The target is the bacterial enamine deaminase RidA.

Target sequence: MEKIYLQPSSVPKPAGDYSQGLKVKGGTLVVISGQVAWDVQGNLVGKGDFRAQTRQVFENLKNMLASAGATFKDVVKLGIFLKNREDFAAFREIRAQYLTPPFPPTTLLVVKDLAREEWLLEVEAMAVVEL

Starting minibinder sequence: SPKLTPAEFLIALQDQLDRDKPGMTKEQARKANIILRMAHLAEDKDGYYQKHKAELKSLGMNVGALDEIMARFLQ

Backbone model:
Amino acid sequence: MEKIYLQPSSVPKPAGDYSQGLKVKGGTLVVISGQVAWDVQGNLVGKGDFRAQTRQVFENLKNMLASAGATFKDVVKLGIFLKNREDFAAFREIRAQYLTPPFPPTTLLVVKDLAREEWLLEVEAMAVVEL
Amino acid sequence: SPKLTPAEFLIALQDQLDRDKPGMTKEQARKANIILRMAHLAEDKDGYYQKHKAELKSLGMNVGALDEIMARFLQ
């Protein structure tokens, strides 16, 4: 398996914790549905508490990755959906507890709503592992 | 030390590989990485780690450190 981070001179350098692109040859593709702040019983974790919800989302991602033999080091794409723009700084702080450089290619959006009003964020991921 | 969850087990194995990589060729690190991921996916059932321990040592892994990680997961 081969991973090459892409940063051509014709594309601006990232202004945050992401990479512009990633080329992968080989490996097993792992695709993970967007995670929300639910526990294994389907109960909301951290009602009105963005930081608690974010930690639960990353714990769900960690467990999904591990079920496929992956860690956050194997992530090649993140999709991040925040309900409130003001939560970006807190999100960045908590993400740093789970991901370290080099950061994966990332799309981050502030959205009108998620599928349930109580959810303050959703995060999807793709990873590639060699097994 | 507290028992490792399956996810913590894989992270600990990957961290140990990263510590041992400087003493390995690229192919040795690749082979060790695959074995460690498979040991995690098997949850070390049927002694998967012990069956591959000699190979991991020959690839350059610190098997003493791996033994400690295994003990924390299996306790």

The structures here were modeled, not measured, so every effect on binding is a prediction.

The first trial changed binder Ala7 to Met and Gln14 to Tyr, which seemed to diminish predicted affinity greatly. Both lie in the first helix, where Ala7 had rested against target Lys62, and Gln14 had hydrogen-bonded to target Thr71 and packed against it and Lys73. The variant had no reliable placement on the target. Either larger side chain may have crowded the interface, and the starting design remained the template, the best design so far.

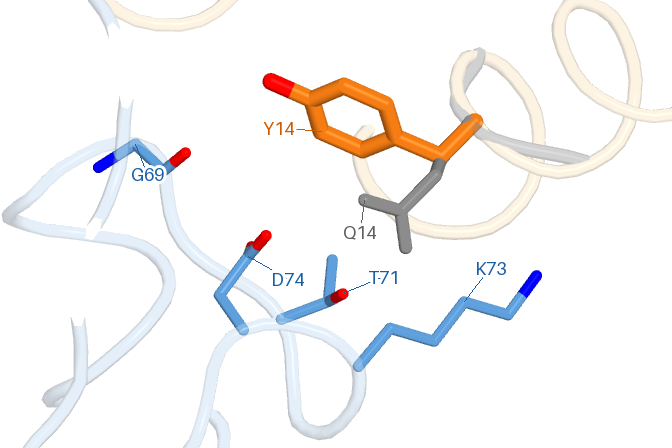
Gln14 to Tyr, overlaid on the template's pose, with the old side chain gray, the new one orange, and target Gly69, Thr71, Lys73 and Asp74 blue. Throughout, dashed lines are the polar contacts of just the one model drawn; a bond that most other predictions lack is treated as absent in the text.

For binder Leu10 to Ser with Arg37 to Ala, predicted affinity went sharply down. Leu10 had covered the target loop from Gly69 to Thr71. Arg37, in the second helix, had formed a salt bridge with target Asp74, hydrogen-bonded to the Gly69 backbone, and lain against Val129 and Leu131. No convincing complex emerged, probably because such short side chains could not supply these contacts.

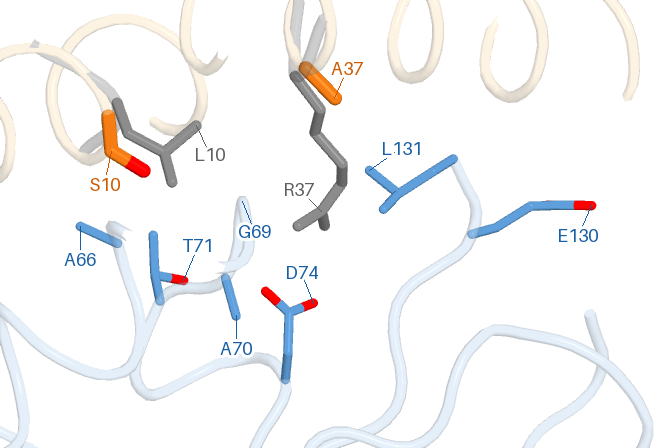
Arg37 to Ala and Leu10 to Ser, overlaid on the template's pose near target Gly69, Thr71 and Asp74.

With Arg37 to Glu and Leu41 to Phe, the binder appeared to bind far less tightly and found no dependable modeled pose. Glutamate would bring a negative charge toward target Asp74, while phenylalanine would need more room where Leu41 had fitted against target Ala68, Gly69 and Leu131. Either could have been responsible.

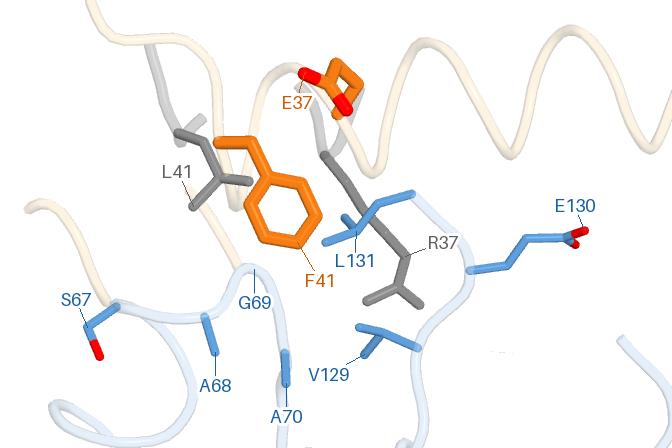
Leu41 to Phe and Arg37 to Glu, overlaid on the template's pose near target Ala68, Gly69 and Leu131.

Once Arg30 to Ala and Arg37 to Asp were made, the binder was expected to grip much more loosely than the template. Arg30, also in the second helix, had packed against target Glu130 and formed a salt bridge with it. Losing both positive charges opposite acidic residues plausibly explained why the variant could not be placed with confidence.

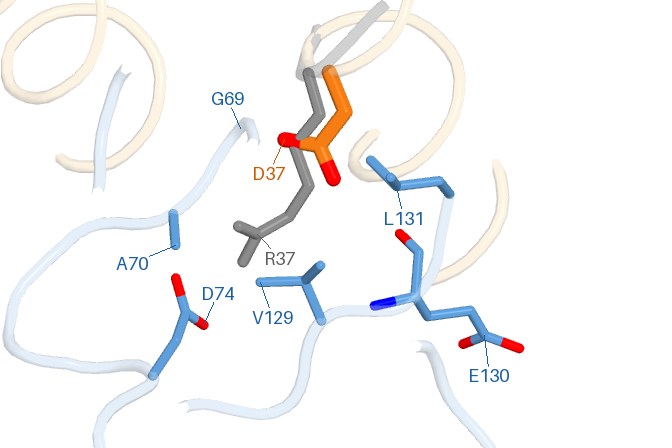
Arg37 to Asp, overlaid on the template's pose near target Gly69, Asp74 and Leu131.

Leu41 to Tyr, on its own, seemed to cut predicted affinity severely and left the pose uncertain. Leucine had met target Ala68, Gly69 and Leu131, a surface of backbone and aliphatic groups. Together with the earlier phenylalanine variant, this suggested that a rigid aromatic ring fitted poorly there.

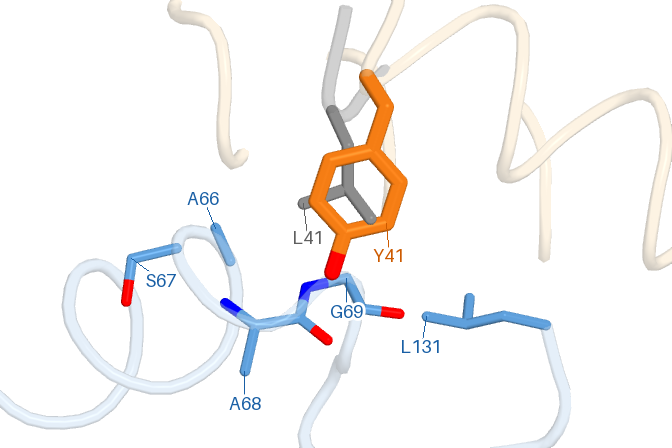
Leu41 to Tyr beside target Ala68, Gly69 and Leu131.

For Thr5 to Asn with Ile11 to Val, predicted affinity went up. Binder position 5, in a loop, made no lasting target contact with either side chain. In the first helix, Ile11 had leaned on target Lys62, whereas the shorter valine only grazed Thr71. Binder Leu10 gained packing against target Ala66, and Gln14 lost its hydrogen bond to Thr71. The helix may have settled differently, but neither replacement could be credited alone. This variant became the template.

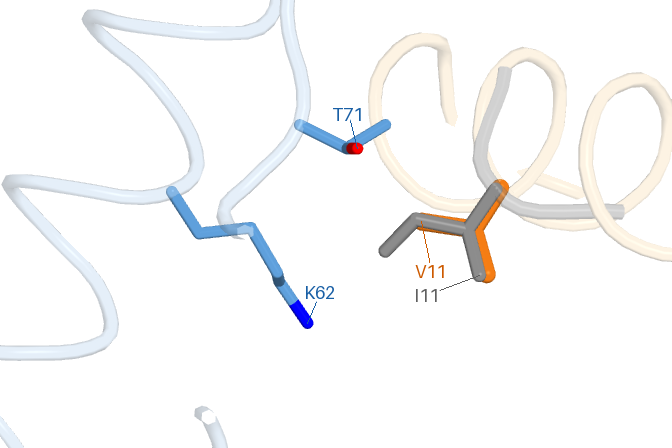
Ile11 to Val beside target Lys62 and Thr71.

With Ala7 to Val and Gln14 to Asn, the binder appeared to bind much less tightly, and its modeled placement was unreliable. Valine put a branched side chain where alanine had met target Lys62, and asparagine shortened one that now only brushed Thr71. Both also favor helices less than the residues they replaced, which may have mattered.

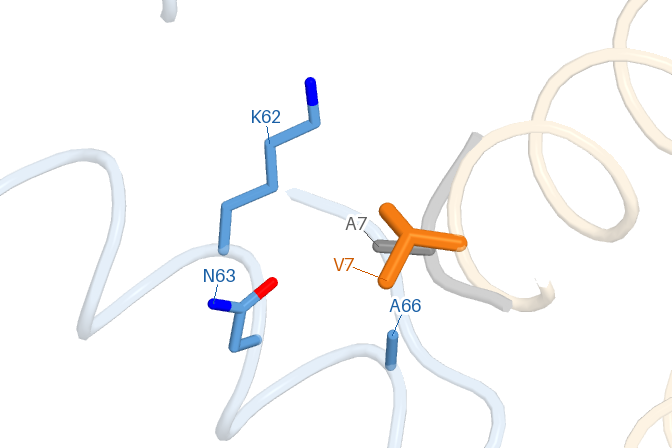
Ala7 to Val beside target Lys62, Asn63 and Ala66.

Once Arg37 to Lys was made, the predicted grip was far looser than the template's, with no trustworthy pose. This single replacement kept the positive charge, so charge alone was apparently insufficient. Arginine's broad guanidinium group had engaged both target Asp74 and the Gly69 backbone, an arrangement that lysine's single amino group probably could not reproduce.

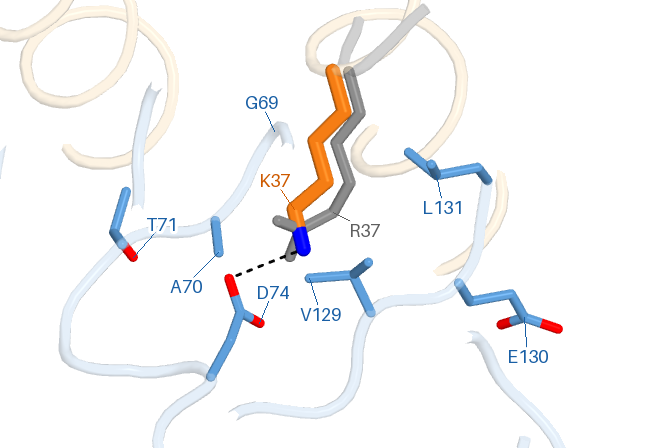
Arg37 to Lys beside target Gly69, Asp74, Val129 and Leu131.

Arg30 to Gly with Arg37 to Leu seemed to lower predicted affinity drastically, and no settled complex emerged. Leucine might still have packed near target Leu131, but offered nothing to Asp74 or the Gly69 backbone. Glycine removed the partner of target Glu130 and may also have loosened the second helix.

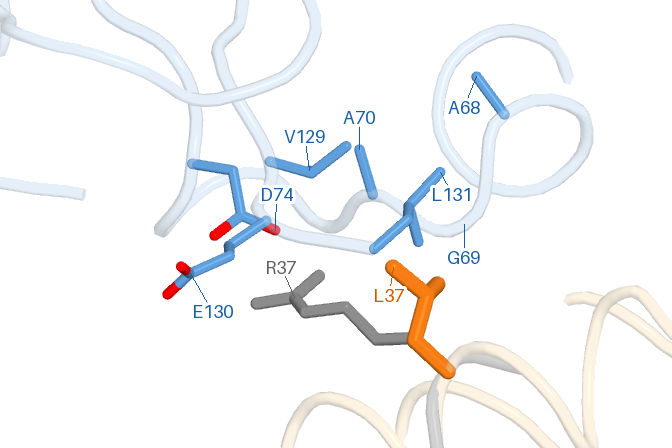
Arg37 to Leu, overlaid on the template's pose near target Gly69, Asp74 and Leu131.

For Arg30 to Gln with Arg37 to Met, predicted affinity fell steeply, and the pose was unresolved. These long, neutral side chains retained some of arginine's reach but could not form its salt bridges with target Glu130 and Asp74. Length without charge apparently did not suffice for this pair.

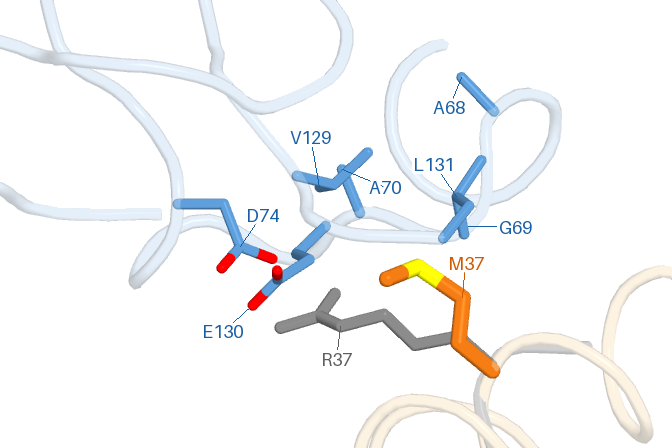
Arg37 to Met, overlaid on the template's pose near target Gly69, Asp74 and Leu131.

With Arg30 to Pro alone, the binder appeared to bind far more weakly and had no credible modeled position. Proline gave up the salt bridge and packing with target Glu130. It also lacks the backbone NH that helices use for hydrogen bonding, so the loss could have reflected a distorted helix as much as a missing contact.

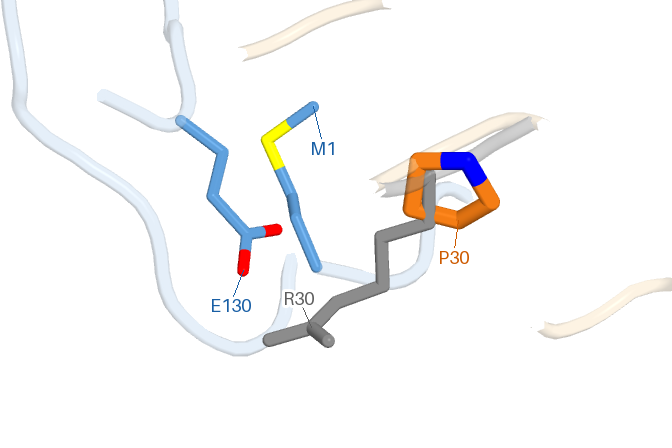
Arg30 to Pro beside target Met1 and Glu130.

Once Arg37 to Asp and His40 to Phe were made, the binder was expected to hold much more loosely, and its pose was again uncertain. His40, in the second helix, had packed against target Ala66 and hydrogen-bonded to its backbone, a bond phenylalanine's ring cannot make. Since every other variant lacking Arg37 had also fared badly, the cost of replacing His40 remained unknown.

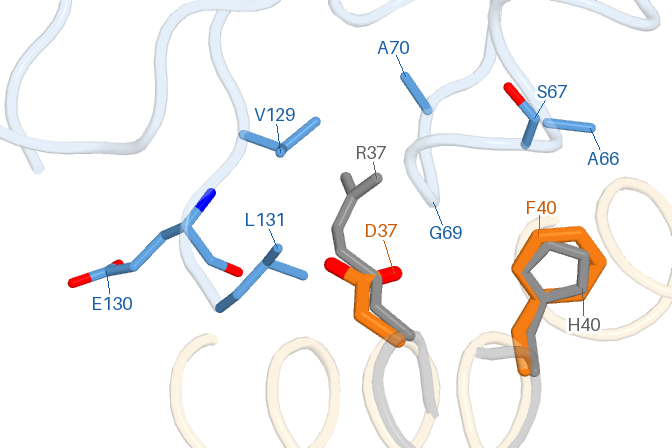
Arg37 to Asp and His40 to Phe, overlaid on the template's pose near target Ala66, Gly69 and Leu131.

Ser1 to Gln with Gln14 to Met seemed to enhance predicted affinity. The binder's first residue had no persistent target contact before or after, and methionine, like glutamine, only skimmed target Thr71. A flexible, nonpolar side chain might suit threonine's methyl group, but the contacts did not explain the gain. Both replacements were carried into the new template.

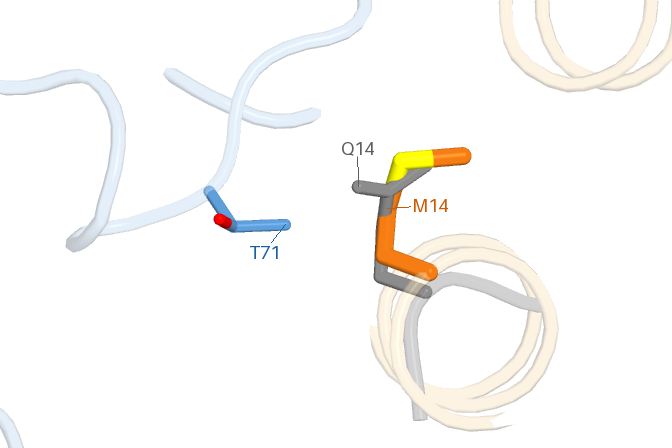
Gln14 to Met beside target Thr71.

For Asn33 to Ser, predicted affinity rose. Neither side chain at this position in the binder's second helix touched the target consistently, yet binder Met14 now packed against target Thr71. The benefit was presumably indirect, perhaps a small shift between the helices. This variant became the template.

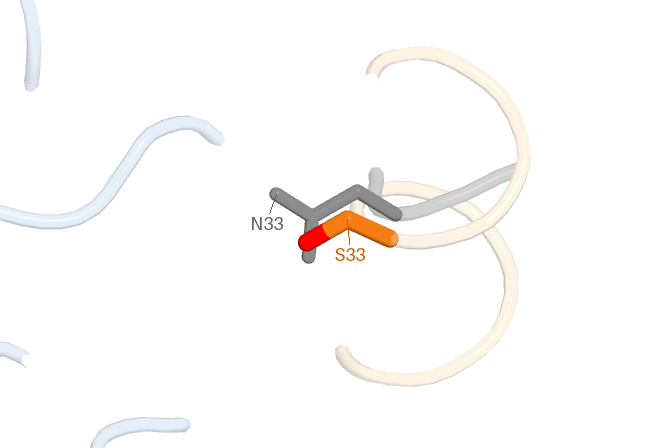
Asn33 to Ser, with no target residue near enough to be drawn.

With Ala7 to Arg and Arg30 to Val, the binder appeared to bind far less tightly, without a reliable modeled pose. The new arginine would bring bulk and like charge toward target Lys62, while valine could not keep the salt bridge to Glu130. Their effects could not be separated.

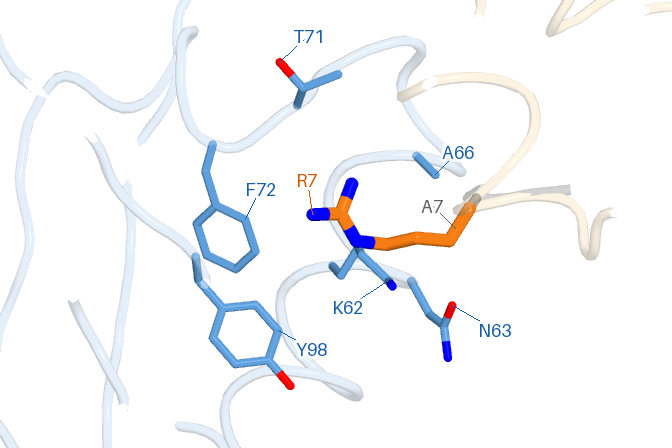
Ala7 to Arg, overlaid on the template's pose near target Lys62, Asn63 and Ala66.

Once Ala7 to Glu and Ile34 to Arg were made, the predicted grip was much looser than the template's. Glu7 packed against target Asn63 and Ala66 instead of Lys62, forming no salt bridge with that lysine. Arg34, in the second helix, still lay against target Glu130 and Leu131, as isoleucine had. However, binder Arg30 lost its packing on Glu130, and Met38 its packing on Leu131. The longer side chains may have disturbed the fit, despite their seemingly complementary charges.

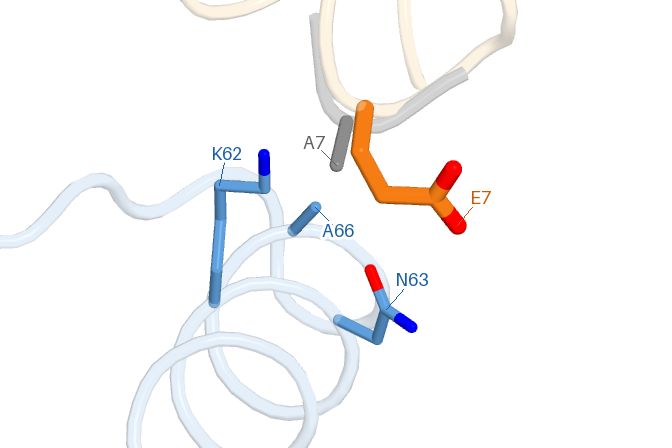
Ala7 to Glu beside target Lys62, Asn63 and Ala66.

The best design overall combined Ser1 to Gln, Thr5 to Asn, Ile11 to Val, Gln14 to Met and Asn33 to Ser. It was predicted to bind far better than the starting design, with a confidently modeled interface.

Final sequence: QPKLNPAEFLVALMDQLDRDKPGMTKEQARKASIILRMAHLAEDKDGYYQKHKAELKSLGMNVGALDEIMARFLQ

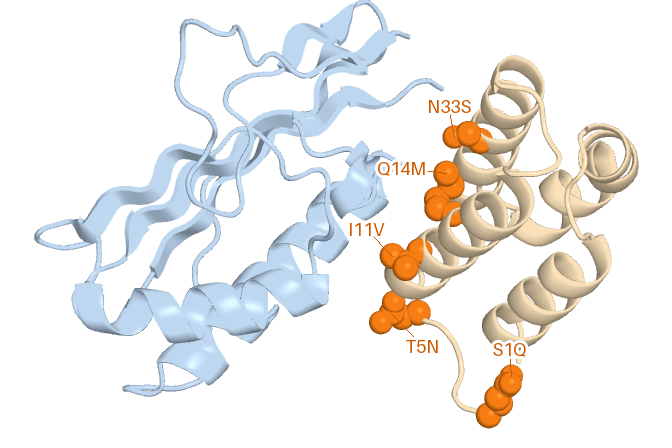
The final complex, with the target pale blue, the binder pale orange, and side chains that differ from the start as orange spheres.

For this target, the predictions favored arginine at binder position 37, bridging Asp74 and the Gly69 backbone in a way that even lysine apparently could not. The best design also paired binder Arg30 with target Glu130, Asp18 with Lys73, and His40 with the Ala66 backbone. Around these polar contacts it used nonaromatic, hydrophobic side chains: Leu10 over target Ala66 and Gly69 to Thr71, Met14 on Thr71, Ile34 and Met38 on Leu131, and Leu41 on Ala68, Gly69 and Leu131.

The predictions argued against replacing Arg37, putting an aromatic ring at position 41, or introducing proline at position 30. They also favored keeping the small Ala7 beside target Lys62, although its larger substitutes were tried only alongside other replacements. The predicted gains came from modest changes at the edge of the interface or away from it, with the central contacts preserved.